Q: The target is a phage integrase N-terminal SAM-like domain-containing protein from Bacillales, possibly just one domain of it: MYGRKHGVFSIQLEEVNISTKKKSFEKSGTPIPQALEIVYQQMRIAGNRIRTIESYDYIINQFLKFNKLEFVEGITVESMYSYLDFINVSHQTKLIRLKSIKAVLCKFHNNG

The starting design is a 65-residue minibinder: SNDEEEKKERIEELFKEAVRLLAEVNDLSGFFAVLDLMEEGSYDEVIEGLEKMIAIYRAKKAAAQ

The two are predicted to dock like this:
């Protein structure tokens, strides 16, 4: 309940009347942490277990940290390729990580 | 076992090429389609599907230029 972060009321990044004709550069993009929180809330409402959400969070954050991504709109095919090429793990491990990353990215896409 | 290993190597080669083509046009929808194929397909289905997608994107690229 106590806000140690400004997540709940840090709305000025996305709420600053961007629904109007914001400059194309007024932080044009959804901050990834805020987008992830929405996705995690959706997963909780759908009945996903906390450990499932934590597993997704672990994998997606490795991907984001590698690419140093800040905004959802900065996620590209190239960022996905670079990550998958870098991790250089077994086919099975790549498939597991791809499933989790795809699930999150699909929700970003649907929420946008 | 050797047959599966060869298929895994082929899939990796095809995946890299497909993703390279998708990255050139930044087609996230196409990338999601590749991920669906990788998730749902047998090794043979993945190989065939990736080969078809590569041909399609190469043809689109050639037609655009």
């Amino acid at each position: 309940m106590y806000g140690r972060k400004h997540g709940v009321f840090s709305i000025q990044l996305e709420e600053v009347n961007i629904s109007t004709k914001k400059k194309s550069f007024e932080k044009s993009g959804t901050p990834i942490p805020q987008a992830l929180e929405i996705v995690y809330q959706q997963m909780r409402i759908a009945g996903n277990r906390i450990r499932t959400i934590e597993s997704y969070d672990y994998i997606i954050n490795q991907f984001l940290k590698f690419n140093k991504l800040e905004f959802v709109e900065g996620i590209t095919v190239e960022s996905m390729y670079s990550y998958l090429d870098f991790i250089n793990v077994s086919h099975q491990t790549k498939l597991i990580r791809l499933k989790s990353i795809k699930a999150v990215l699909c929700k970003f896409h649907n929420n946008g | 076992s050797n047959d599966e290993e060869e298929k895994k190597e082929r899939i990796e080669e095809l995946f890299k090429e497909a993703v390279r083509l998708l990255a050139e046009v930044n087609d996230l929808s196409g990338f999601f389609a590749v991920l669906d194929l990788m998730e749902e397909g047998s090794y043979d289905e993945v190989i065939e599907g990736l080969e078809k997608m590569i041909a399609i994107y190469r043809a689109k690229k050639a037609a655009a230029q």

Where do they meet?

A: Binder helices 1 and 2 and their connecting loop lie against a mostly helical site. There the target offers nonpolar V77, M80, L84, L95, L98 and L105, aromatic Y81, and charged E78, D85, K99 and K102. All structures and binding outcomes here are computed, with no measurements behind them. Each candidate makes one swap in the parent, the best design so far.

Q: Binder A23, in helix 1, rests against target V77 and E78. A23K: good idea or bad idea for binding?

A: Bad idea; predicted binding drops. The candidate has no reliable pose, but a long, charged lysine may fit poorly where a methyl group sat, even with acidic E78 nearby.

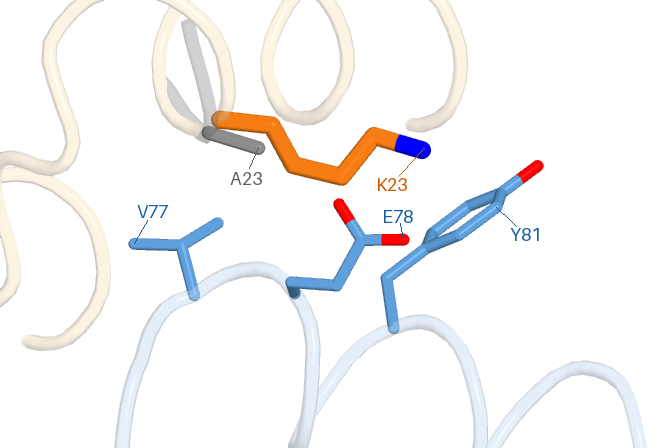
A23K near target V77, E78 and Y81, with the old side chain gray, the new one orange and target residues blue. Dashes in these pictures mark polar contacts in a single prediction; the discussion ignores those that don't recur across predictions.

Q: Binder L35, in helix 2, contacts target L98 and K102. Is L35K likely to harm binding?

A: Yes, it is predicted to be very harmful. No convincing bound arrangement emerges. The swap probably spoils a nonpolar contact while putting a positive charge beside the target's lysine.

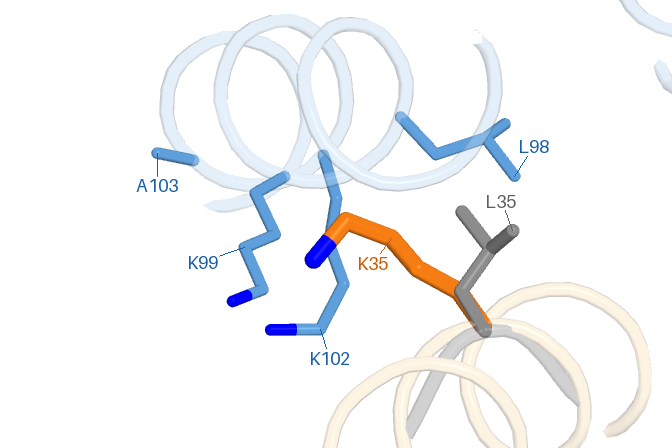
L35K laid onto the parent's pose, with target L98, K99, K102 and A103.

Q: Binder loop residue N26 touches target T76 and hydrogen-bonds to the backbone of V77. Were the binder to carry N26V, how would it fare?

A: Likely far worse than the parent, and its placement is uncertain. Valine's side chain cannot make that hydrogen bond, which may be what anchors the loop.

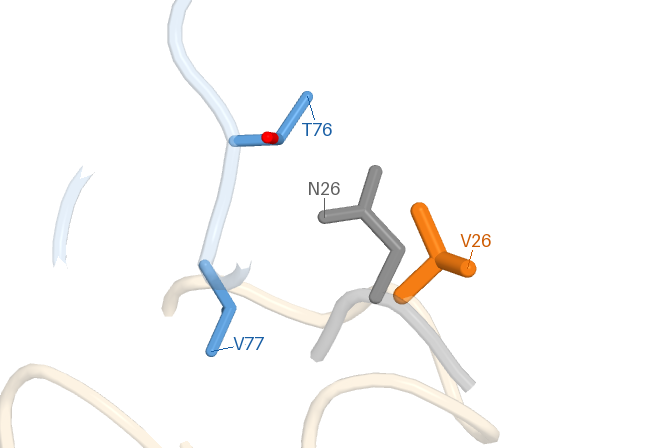
N26V laid onto the parent's pose, beside target T76 and V77.

Q: Binder L28, in helix 2, lies against target T76 and V77. Imagine a candidate differing only by L28M. How would its affinity compare?

A: Much higher predicted affinity, so it becomes the parent. Methionine keeps both contacts, while binder F15 gains target L95 and binder R20 gains target Y81. An unbranched, flexible side chain may let the whole binder settle more closely.

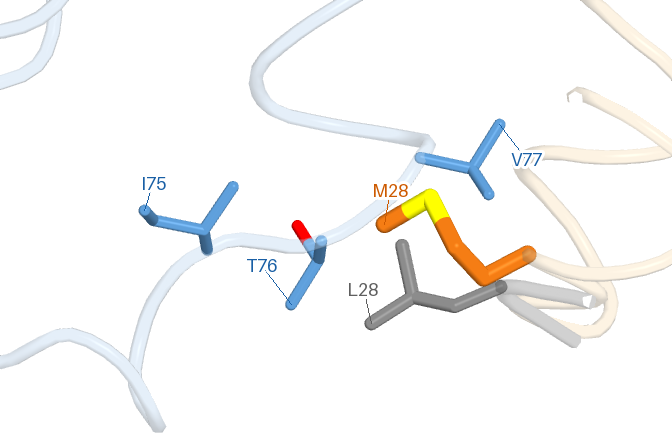
L28M beside target I75, T76 and V77.

Q: Binder F31, in helix 2, nestles against target V77, M80 and L98. Pick the word for binding with F31R: stronger or weaker?

A: Far weaker, by prediction. There is no dependable pose to inspect, but burying a charge among three nonpolar side chains is probably costly.

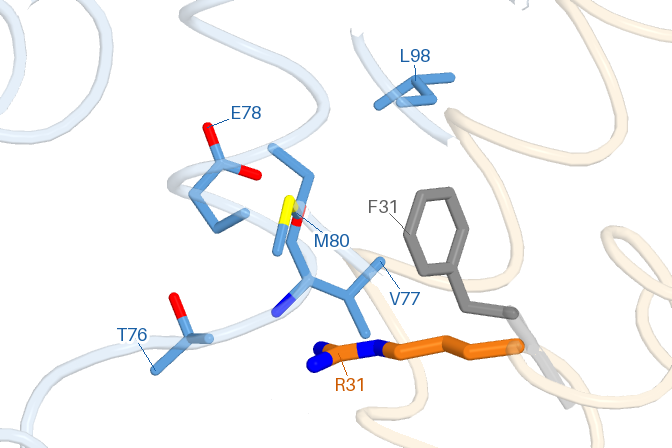
F31R laid onto the parent's pose, with target T76, V77, E78, M80 and L98.

Q: Binder D27, in the loop, only grazes target V77. Is D27W a good idea or a bad one?

A: A bad one; predicted binding drops sharply. Tryptophan merely brushes target E14 and V77, and the binder shifts position. Aspartate may help shape the turn into helix 2 in a way the bulky ring cannot.

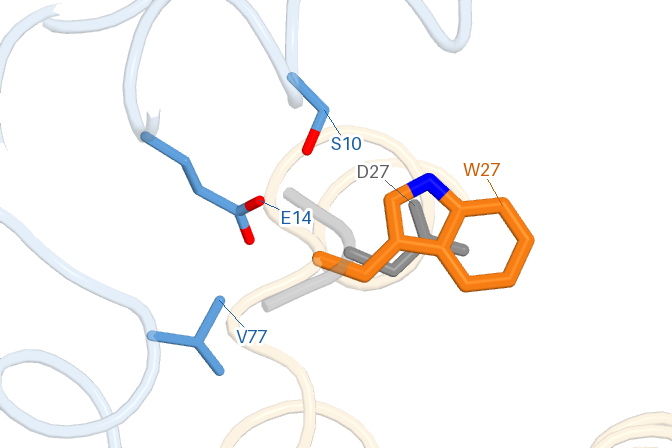
D27W with target S10, E14 and V77, the parent laid onto the new pose.

Q: Binder A23 still sits against target V77 and E78. Is A23Y likely to be harmful?

A: Yes, likely very harmful, and no clear pose emerges. Since lysine and tyrosine both lose to alanine, the position seems to have little room.

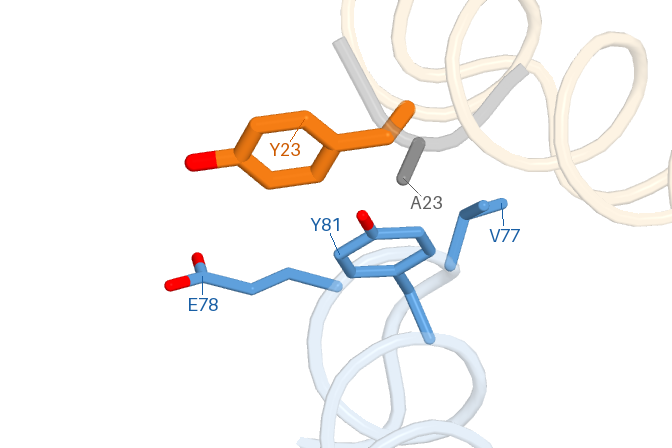
A23Y near target V77, E78 and Y81.

Q: Binder M28 contacts target T76 and V77. How would a candidate carrying M28Y fare against the parent?

A: Likely much worse, so methionine stays. The binder cannot be placed with confidence. A spot that prefers methionine to leucine may be too tight for a rigid aromatic ring.

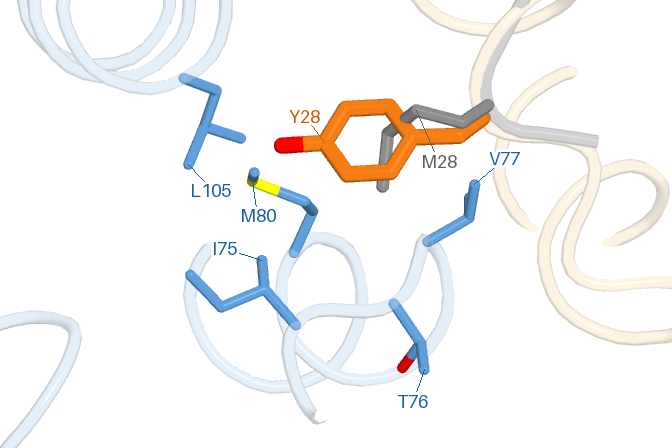
M28Y laid onto the parent's pose, with target I75, T76, V77, M80 and L105.

Q: Binder V46, in helix 3, has no consistent contact with the target. Imagine changing only that, to give V46Q. How would affinity compare?

A: Predicted affinity is higher, and this candidate becomes the parent. Glutamine makes no lasting contact either, so the contacts do not explain the gain.

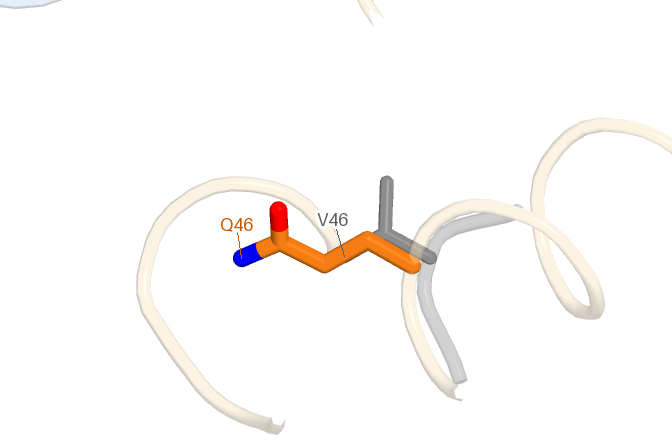
V46Q, with no target residue close enough to draw.

Q: In this parent, binder K16 in helix 1 forms a salt bridge with target D85. Stronger or weaker with K16M?

A: Stronger in the prediction, and the swap is carried forward. Methionine lies against target Y81, L84 and D85. Covering the ring and the leucine plausibly repays more than the salt bridge does, since charged groups must give up favorable contacts with water to pair.

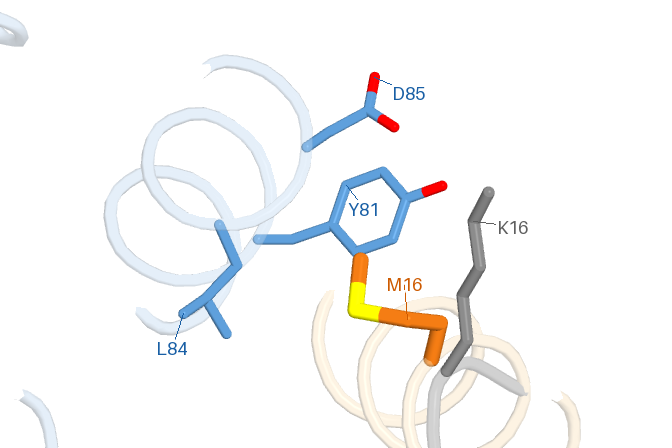
K16M beside target Y81, L84 and D85.

Q: Binder E39, in helix 2, now just skims target K99. E39H: good idea or bad?

A: Neither, really. Predicted binding holds steady, and the parent stays. Histidine makes fuller contact with K99, but that may only offset the loss of a negative charge near the lysine.

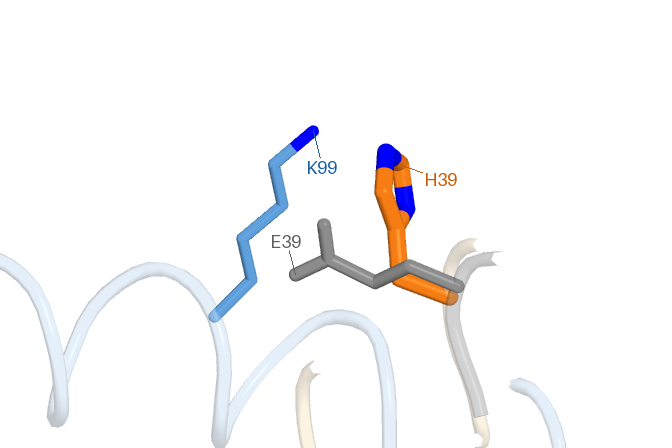
E39H beside target K99.

Q: Binder L22, in helix 1, has only glancing contact with target V77. Is L22M likely to hurt?

A: No, it is likely neutral, and it is not kept. Methionine touches V77 just as lightly, and one sizable nonpolar side chain apparently stands in for the other.

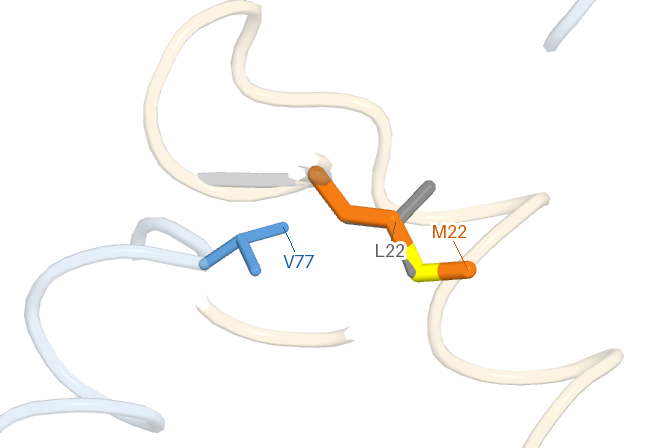
L22M near target V77, the parent laid onto the new pose.

Q: Binder E12, in helix 1, leans on target H91. Were the binder to carry E12I, how would it do?

A: Likely far worse than the parent. Isoleucine reaches target H91 and L95, and binder E39 gains a salt bridge with target K102. However, binder F15 loses target H91 and L95, and binder F31 loses target L98. The branched side chain may win its own contact at the expense of more valuable packing.

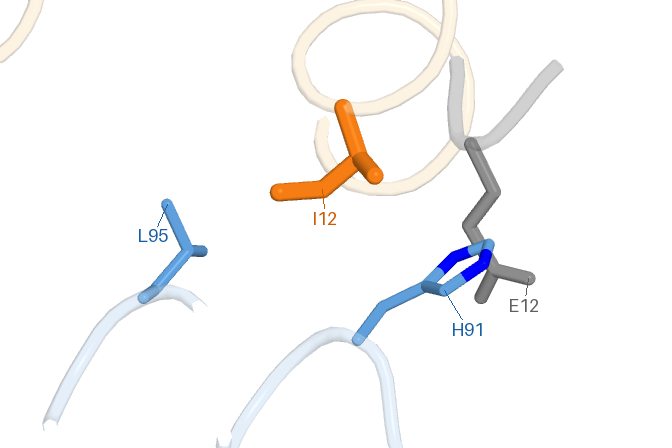
E12I beside target H91 and L95.

Q: Binder E9, in helix 1, makes no regular contact with the target. Suppose E9A is the only difference. How does affinity compare?

A: Predicted affinity is roughly unchanged, so the parent stands. Alanine does not engage the target either, suggesting that this side chain matters little to the interface.

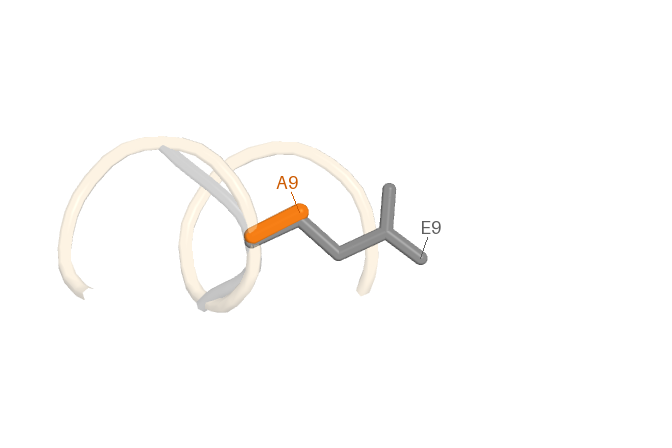
E9A, the parent laid onto the new pose, with no target residue near enough to draw.

Q: Binder Y43, in helix 3, also lacks a stable target contact. Which word suits binding with Y43L, stronger or weaker?

A: Neither; it is predicted to be about equal, and tyrosine stays. Leucine likewise remains off the interface, which probably explains the tolerance.

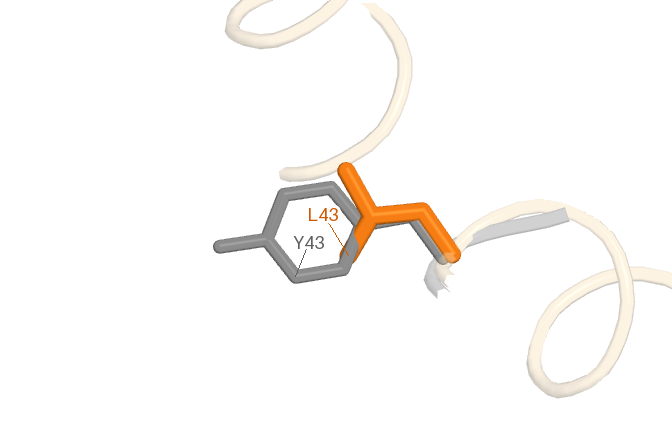
Y43L, with no target residue within drawing range.

Q: Binder F31 still meets target V77, M80 and L98. Is F31L a good or bad idea?

A: Neither; modelled binding holds steady, and the parent is retained. Leucine keeps M80 and L98 but lets go of V77. Binder M28 gains target M80 and L105, while binder F15 loses target L98 and binder F32 loses target L105. The packing seems to redistribute around a smaller nonpolar residue, so the ring looks dispensable.

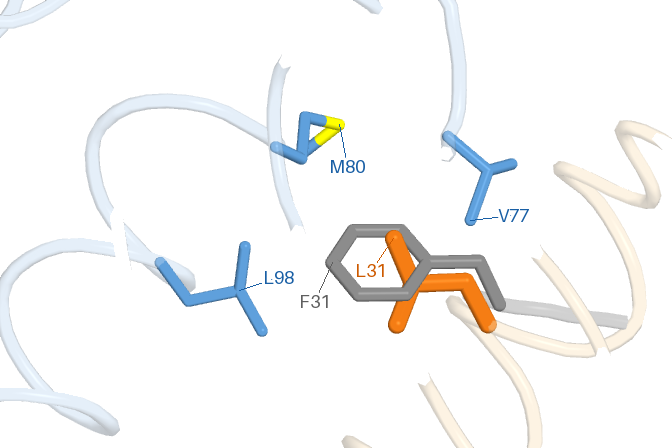
F31L beside target V77, M80 and L98.

Q: Binder L35 rests on target L98 and K102. Is L35I likely to damage binding?

A: No, the prediction is neutral, and leucine stays. Isoleucine holds both contacts. Set beside the lysine result, this suggests that nonpolar character matters more here than exact branching.

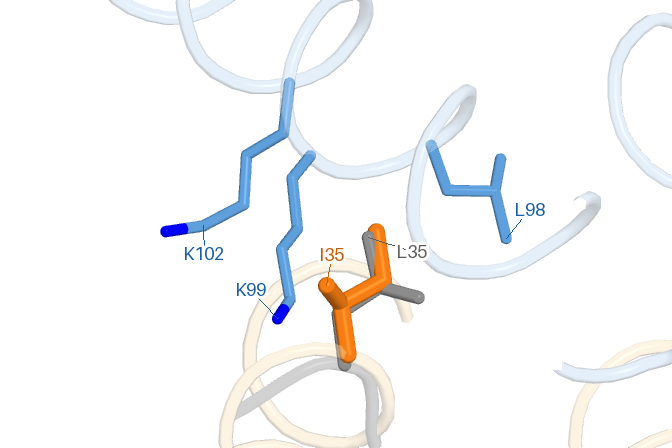
L35I beside target L98, K99 and K102.

Q: With binder F31 against target V77, M80 and L98, how would F31Y fare?

A: Likely far worse than the parent. Tyrosine keeps V77 and M80 but loses L98. Binder F15 also loses target H91, though binder E39 gains a salt bridge with target K102. The added hydroxyl is probably unwelcome in this greasy patch, consistent with leucine being tolerated and arginine not.

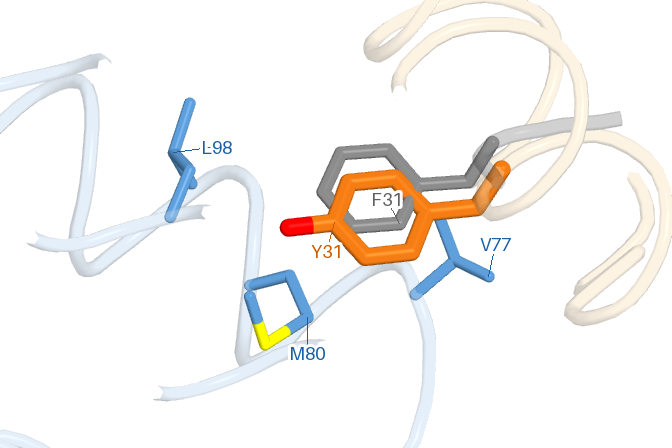
F31Y beside target V77, M80 and L98.

Q: Binder L22 only brushes target V77. Imagine a candidate differing just by L22N. How would its affinity compare?

A: Lower predicted affinity, so the parent stays. Asparagine still brushes V77, but binder F32 loses target L105. Since methionine is tolerated, a nonpolar residue here may help hold the binder's own helices in position.

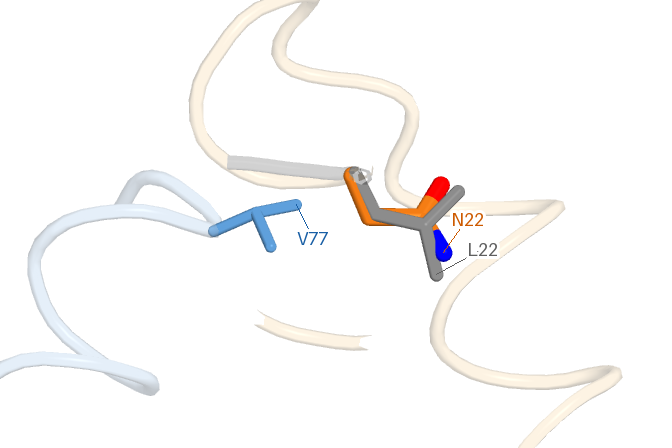
L22N near target V77.

Q: Which design comes out best overall?

A: The one carrying L28M, V46Q and K16M. It is predicted to bind far better than the start, and its interface is modelled with confidence.

Its sequence is: SNDEEEKKERIEELFMEAVRLLAEVNDMSGFFAVLDLMEEGSYDEQIEGLEKMIAIYRAKKAAAQ

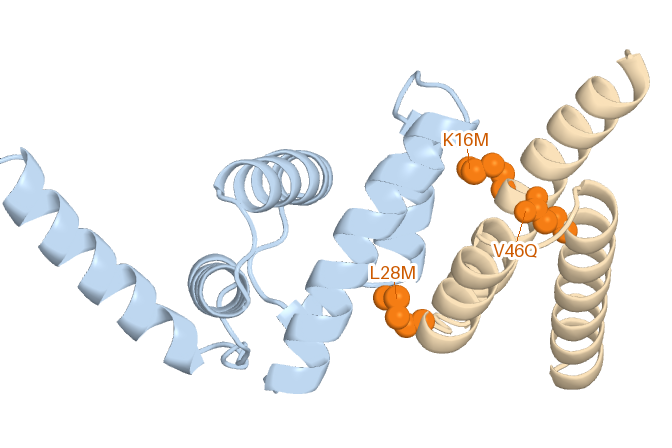
The whole final complex, with the target pale blue, the binder pale orange and the side chains that differ from the start as orange spheres.

Q: So what does this target want from a binder?

A: The predictions favor a closely fitted nonpolar face across two helices. On binder helix 2, that means flexible methionine at 28 against target I75, T76 and V77, phenylalanine or leucine at 31 against target M80 and L98, and leucine or isoleucine at 35 against target L98 and K102. On helix 1, they favor methionine at 16 over target Y81 and L84, small alanine at 23, glutamate over isoleucine at 12, and leucine or methionine at 22.

In the binder's loop, they favor keeping D27 and the hydrogen-bonding N26. Glutamine is preferred to valine at binder position 46, for reasons the contacts leave open. Binder F15, V19, R20, F32 and M38 supply further packing, and binder D36 pairs with target K102, though no swap tests these directly.

The predictions argue against charge or a hydroxyl at binder position 31, lysine at 35, bulk at 23, large rings at 27 or 28, valine at 26 and asparagine at 22. They also caution against adding a contact at the cost of the packing around it.